Minibinder design against a Nocardia DUF4254 domain-containing protein

The binder covers a mostly helical patch of a DUF4254 domain-containing protein from Nocardia. This surface mixes aromatic and aliphatic side chains with a few charged ones and takes in two short loops. The binder has 76 residues in four helices. Every structure, and every gain, loss or lack of change described here, is estimated by computation and not measured.

Target sequence: MNNTCPDPYPLPGKDLLLAACRGMPMLDPTHPMLDAAAELAKVHETREVTATCDGVKLALRRMELIRVIDEWIAQVAPPPFPAATLHTETVGQIVDRLAQLTNQTFIALAHAPADLYQDSWARLWDLASGYQDLIDELHNRTRRLPSTFLDLW

Starting binder sequence: ALEFLFEKFSEDEREDIGDAAFEVQLYYPDGSPEVMKREFLKAVEYFAEYRGTDLDLSLLTDEIVDRIVRVVKRPR

The predicted pose of the binder on its target:
């Protein structure tokens, strides 16, 4: 349910982000953050089946996608208030973890006992809820994000 | 959790079924079993059509669908 945001391009909510990470076809394919999240999820899926030497390419692509998300966030998030609390991770880093955990949760759906699957889903939902809290605080200008030094190269 | 599907469904079919189960858990976690079964079957048909999977929906018997819904239904 996304009827609470008046802006046409809000920070995506957790429901849309999780759907993007799973590659569900009903997503709006033009949203840059959701597109990057979907590709991150495919990177994690490929990593699970790829030999170690191919993993360098995947790691570099993963880092690039994190950077793409963070650049978009920097363009659209309102500037934080001076007293805003510094967050420990960037949005791109959180989306990366959501994409990884979504893939692991789907593997558990297919292969693990139901109680272990439900535990994995609960952890995924907790992380998604933390993401939702973060974007709400970014919108309210009460949270600020750390810079990423690795993007300077 | 859905390994009981391995005997009846190919890898591509199981991916469609798994995506449908994931969608139902994402959007209908508090739904009645009847709603969840209905939406699950709609989602399987949609994903199979979208991916071009030749999935025989008659193989998704009431027993199999009930088991899938029990796996994804959120405890209260």
């Amino acid at each position: 349910m996304n009827n609470t945001c008046p802006d046409p391009y809000p920070l995506p909510g957790k429901d849309l982000l999780l759907a993007a990470c799973r590659g569900m076809p009903m997503l709006d394919p033009t949203h840059p953050m959701l597109d990057a999240a979907a590709e991150l999820a495919k990177v994690h899926e490929t990593r699970e089946v790829t030999a170690t030497c191919d993993g360098v390419k995947l790691a570099l692509r993963r880092m690039e996608l994190i950077r793409v998300i963070d650049e978009w966030i920097a363009q659209v998030a309102p500037p934080p208030f001076p007293a805003a609390t510094l967050h420990t991770e960037t949005v791109g880093q959180i989306v990366d973890r959501l994409a990884q955990l979504t893939n692991q949760t789907f593997i558990a759906l297919a292969h693990a006992p139901a109680d272990l699957y439900q535990d994995s889903w609960a952890r995924l939902w907790d992380l998604a809820s933390g993401y939702q809290d973060l974007i709400d605080e970014l919108h309210n200008r009460t949270r600020r994000l750390p810079s990423t030094f690795l993007d300077l190269w | 959790a859905l390994e009981f599907l391995f005997e009846k469904f190919s890898e591509d079919e199981r991916e469609d079924i798994g995506d449908a189960a994931f969608e139902v858990q994402l959007y209908y976690p508090d739904g009645s079993p009847e709603v969840m079964k209905r939406e699950f079957l709609k989602a399987v048909e949609y994903f199979a059509e979208y991916r071009g999977t030749d999935l025989d929906l008659s193989l998704l018997t009431d027993e199999i669908v009930d088991r899938i819904v029990r796996v994804v239904k959120r405890p209260r």

The binder's N-terminus forms backbone hydrogen bonds with target residues A108 to A112. Its helix 2 runs past the target's L18, R22, M24, Y117 and W121, helix 3 covers target P25, and helix 4 reaches target Y117 and Q118. All substitutions are in the binder, and each step is compared with the current lead, initially the starting design.

The first step, G18->S + F47->T, is predicted to leave binding about the same. In helix 2, the glycine only grazes target F106 and L109, while serine rests against F106. In helix 3, the small threonine gives up the phenylalanine's contact with target P25, and binder R51 ends up near the like-charged target R22. These effects may cancel or may each be minor. Neither substitution is kept.

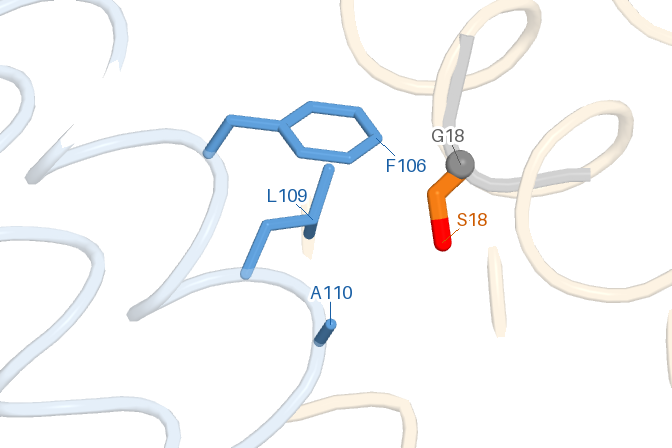
G18->S beside target F106, L109 and A110, with the old side chain in gray, the new one in orange and target residues in blue. These views use one predicted model apiece and draw its polar contacts as dashes; the text goes by what most predictions agree on, which may be fewer bonds.

F6->N + E23->P + Q25->F is predicted to diminish binding sharply. Originally, binder F6 in helix 1 touches target H111, while in helix 2, E23 touches target M24 and Q25 hydrogen-bonds to target Y117. The variant cannot be placed reliably on the target. Proline tends to break helices and phenylalanine cannot make the glutamine's hydrogen bond, but no single cause can be picked out.

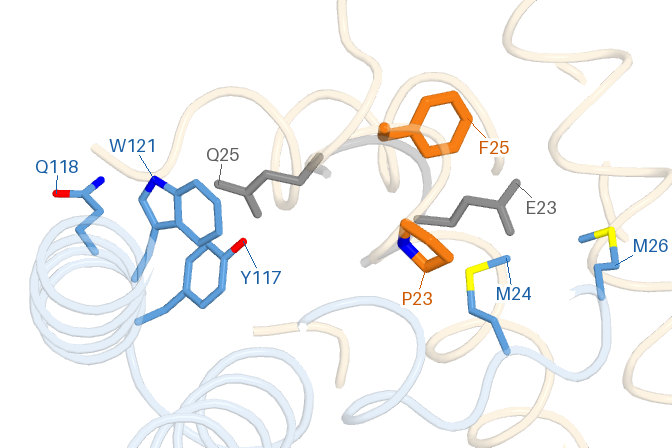
Q25->F and E23->P near target M24, Y117, Q118 and W121.

With A1->W + F22->W + Y46->M, predicted binding also falls steeply. Binder A1 normally nestles against target L109 and A114, binder F22 in helix 2 sits among target R22, M24 and W121, and binder Y46 in helix 3 covers target P25. No dependable complex emerges, so crowding by the tryptophans is only a possibility.

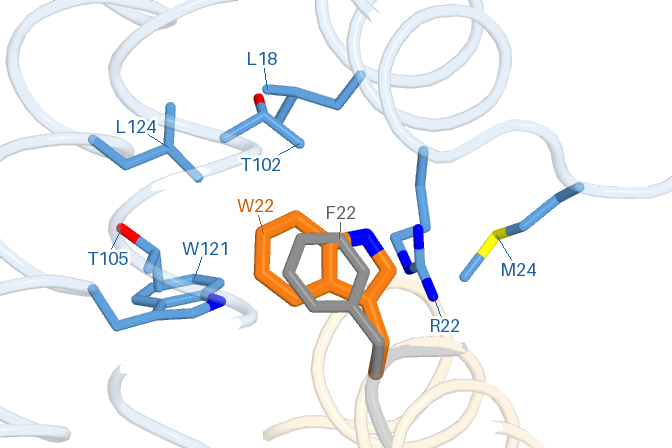
F22->W among target L18, R22, M24, W121 and L124.

A1->E + A21->D + L26->F is expected to diminish binding greatly, again leaving the binder's placement uncertain. The two alanines lie near target L109, and binder L26 in helix 2 leans on target L18 and A19. Putting carboxylates beside a leucine could be costly, as could a bulkier side chain at 26.

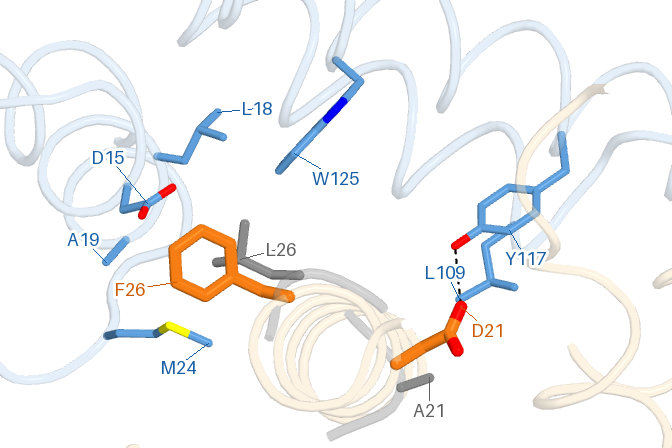
L26->F and A21->D with target D15, L18, A19 and L109.

L26->V alone makes little difference to predicted binding. Valine still touches target L18, and trades the leucine's contact with A19 for contacts with D15 and W121. This spot appears to accept either aliphatic side chain. The current lead retains leucine.

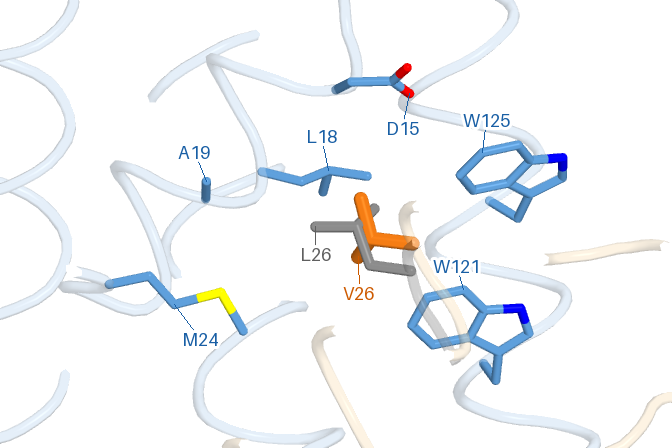
L26->V beside target D15, L18, A19 and W121.

Q25->H is predicted to boost binding. Like glutamine, the histidine hydrogen-bonds to target Y117 and lies against both Y117 and W121. Elsewhere, binder F47 gains contact with target M24. Since the partners of position 25 are unchanged, the contacts do not fully explain the gain, though a compact, polar ring may fit these aromatics better than a flexible amide does. This variant becomes the current lead.

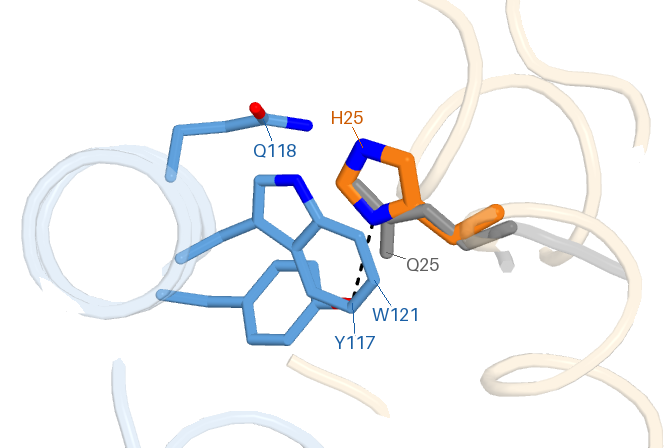
Q25->H next to target Y117, Q118 and W121.

The next step, H25->L + F47->I, is predicted to diminish binding severely. Leucine touches target W121 but loses the hydrogen bond and contact with Y117, and isoleucine lets go of target M24 and P25. Helix 4 also rearranges its contacts: binder V71 loses target Y117 and Q118, while binder V72 and R74 pick up Y117 and W121, respectively. Losing F47 was tolerated in the first step, which casts suspicion on the leucine without isolating it.

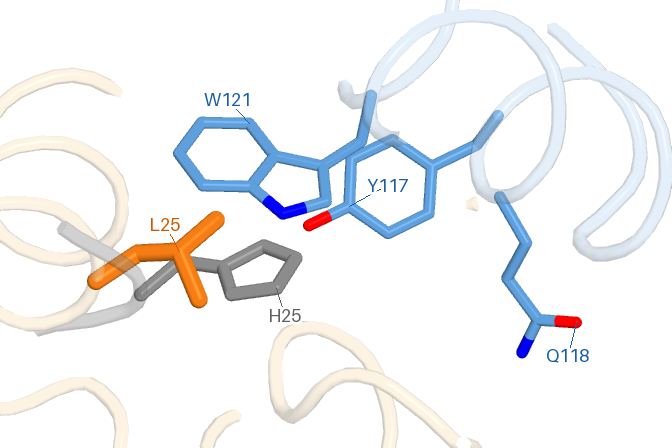
H25->L next to target Y117, Q118 and W121.

H25->W by itself brings a large drop in predicted binding. Tryptophan reaches target L18, W121, L124 and W125 but abandons Y117. Farther away, binder E15 loses its salt bridge to target R22, and binder A1 loses its backbone bond to A108 and its contact with L109. The larger ring seems to shift the binder, and its added hydrophobic contact does not make up for what is lost.

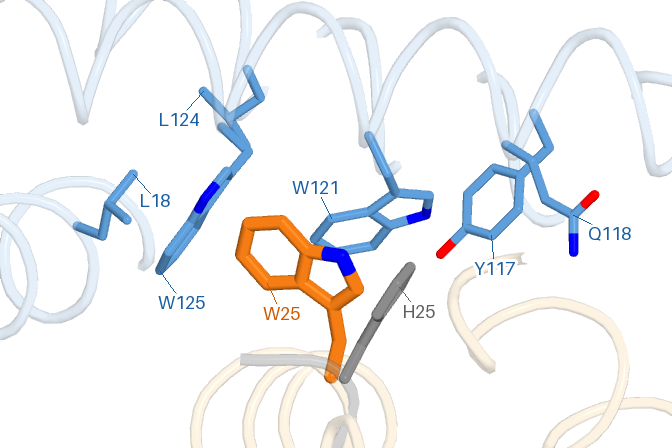
H25->W among target L18, Y117, W121, L124 and W125.

D19->N + Y27->W, both in helix 2, is predicted to diminish binding. Asparagine replaces the aspartate's salt bridge to target R22 with a hydrogen bond. Tryptophan touches target D15 just as tyrosine does, and binder E15 gains contact with target F106. Either the lost charge pair or the added bulk could be responsible, and the pair is dropped.

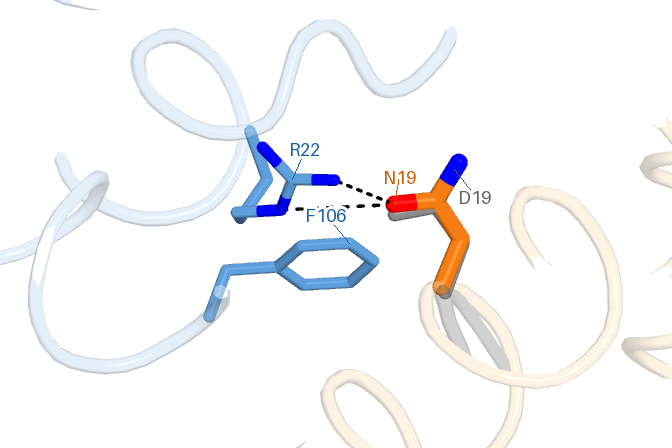
D19->N beside target R22 and F106.

For E3->S + V71->I, predicted binding holds roughly steady. In the current lead, E3 at the start of helix 1 only skims target A110 to A112, whereas serine makes a backbone hydrogen bond with A110. Isoleucine in helix 4 preserves the valine's contact with target Y117 and its backbone bond to Q118. These bonds use the binder's main chain, which may explain why the side chains matter little. The current lead is unchanged.

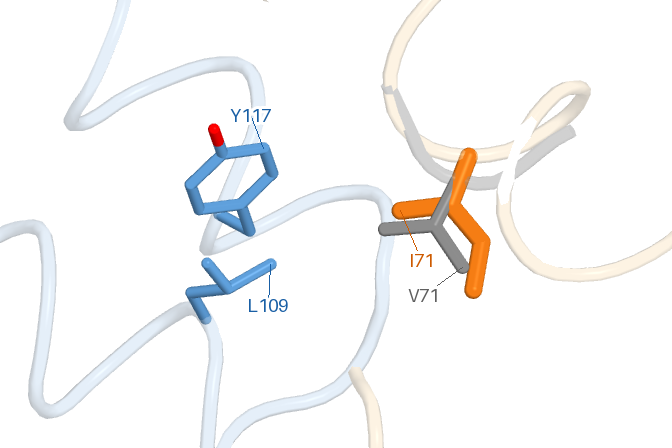
V71->I near target L109 and Y117.

A1->P + L2->M + F22->L is predicted to diminish binding heavily, and it yields no trustworthy bound structure. Binder A1 and L2 normally hold the backbone around target L109, and in the current lead binder F22 is enclosed by target R22, M24, T102, W121 and L124. Proline may distort the N-terminal pairing and leucine may underfill the pocket, but their effects cannot be separated.

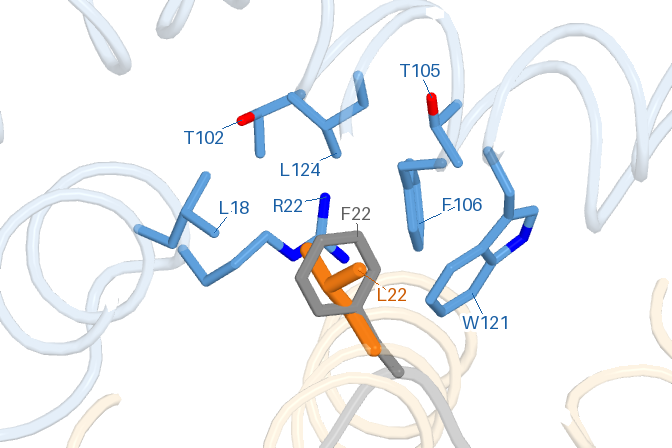
F22->L among target R22, T102, F106, W121 and L124.

A1->V + F22->W + Y50->G lowers predicted binding by a wide margin. Valine keeps backbone bonds to target L109 and A112 and adds contact with P113, but loses the bond to A108. Tryptophan retains the phenylalanine's neighbors and also reaches target T105 and F106. Glycine removes the tyrosine's contact with target P25 and may loosen helix 3. Touching more of the pocket is not enough to offset whatever this combination costs.

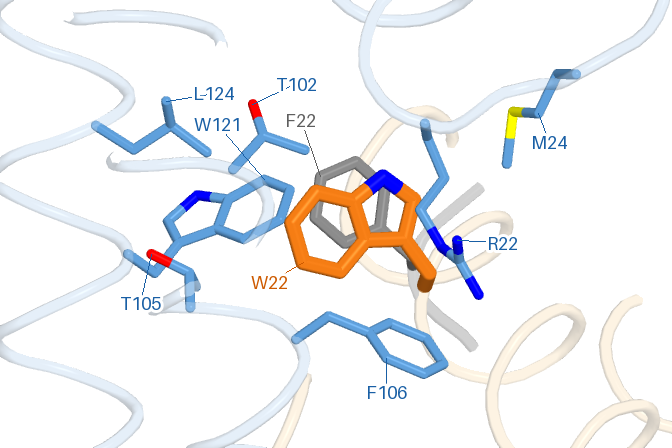
F22->W among target R22, M24, T102, T105, F106 and W121.

A1->K + F22->D + E23->Y is likewise predicted to diminish binding drastically, with no reliable placement from which to read new contacts. Lysine replaces the small N-terminal alanine, and tyrosine replaces the glutamate beside target M24. Aspartate would put a charge in the largely hydrophobic pocket that binder F22 fills, a plausible but unconfirmed cause.

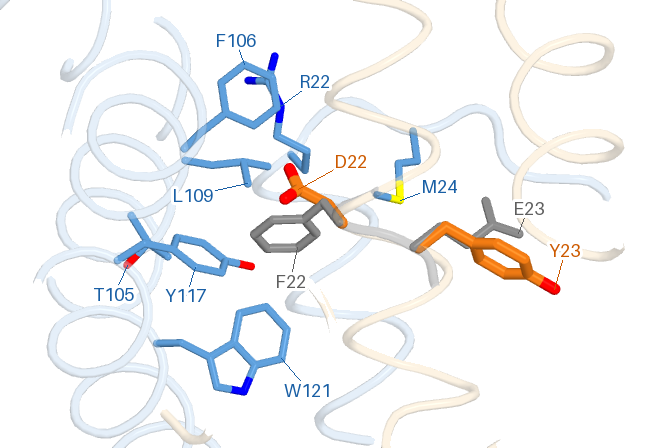
F22->D and E23->Y, laid onto the earlier design's pose, near target R22, M24, F106 and W121.

G18->L + D19->N has no clear effect on predicted binding. Leucine fills space beside target F106, L109 and A110 that glycine leaves mostly open. Asparagine swaps the salt bridge to target R22 for a hydrogen bond and touches F106. Meanwhile binder A1 loses its bond to target A108 and its contact with L109, so the leucine may gain ground at the N-terminus's expense. The pair is not carried forward.

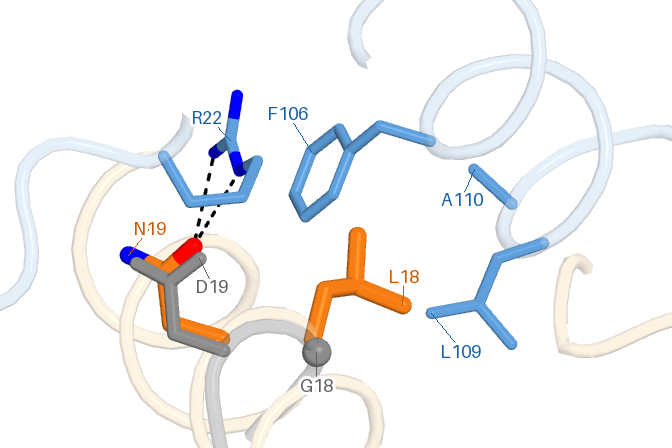
D19->N and G18->L with target R22, F106, L109 and A110.

D19->N + E23->Y is predicted to boost binding. Asparagine again hydrogen-bonds to target R22 in place of the salt bridge, and both it and binder E15 touch target F106. Tyrosine takes over the glutamate's contact with target M24, and an aromatic face plausibly suits methionine better than a carboxylate does. D19->N has now appeared in worse, neutral and better variants, so its partner substitution seems to matter, and the salt bridge from position 19 looks dispensable. Both substitutions join the current lead.

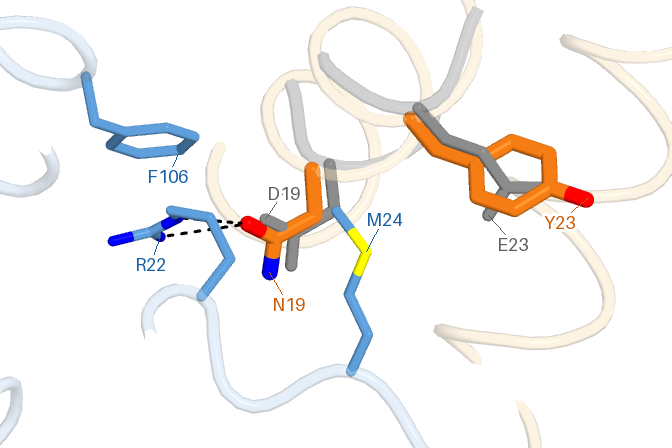
D19->N and E23->Y beside target R22, M24 and F106.

E3->S + Y27->F + Y46->K is also expected to boost binding. Serine turns the glutamate's glancing contact into a backbone hydrogen bond with target A110. Phenylalanine keeps the tyrosine's contact with target D15 and adds A19, while binder L26 gains target W121. Lysine stays against target P25, presumably using its aliphatic stem in place of the tyrosine ring. Dropping the hydroxyl at 27 may let helix 2 settle closer, but no substitution here is tested alone. All three are kept.

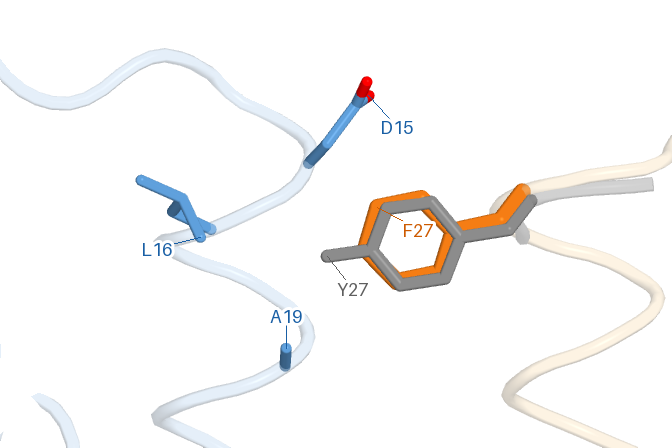
Y27->F near target D15, L16 and A19.

The best design overall carries E3->S + D19->N + E23->Y + Q25->H + Y27->F + Y46->K. It is predicted to bind far better than the starting design, with a confidently modelled interface in which binder H25 hydrogen-bonds to both target Y117 and W121.

Final binder sequence: ALSFLFEKFSEDEREDIGNAAFYVHLFYPDGSPEVMKREFLKAVEKFAEYRGTDLDLSLLTDEIVDRIVRVVKRPR

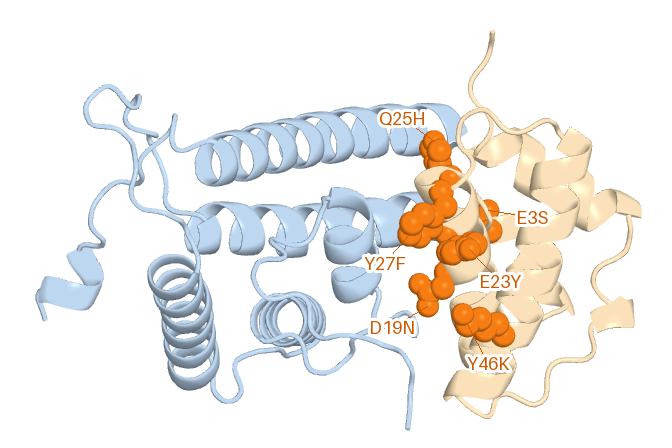
The final complex, with the target in pale blue, the binder in pale orange and side chains that differ from the start as orange spheres.

The predictions favor an interface carried by the binder's helix 2. The clearest preference is at position 25, for a moderately sized polar side chain that can hydrogen-bond to target Y117, with histidine ahead of glutamine. Binder F22 fills the pocket between target R22, M24 and W121, and position 26 accepts leucine or valine against target L18. The favored combination also has tyrosine at 23 against target M24, phenylalanine at 27 by target A19, and E15 and N19 as polar partners for target R22. Around this core, binder A1, L2 and S3 pair with the target backbone from A108 to A112, and binder K46, F47 and Y50 cover target P25.

The predictions argue against tryptophan at binder position 25 and, less directly, leucine or phenylalanine there. They also discourage replacing A1 or F22, or putting proline or glycine into the contact helices, although these changes are only seen alongside others. Extra bulk that reaches more of the target is not favored when it costs the bond to Y117 or disturbs the N-terminal pairing.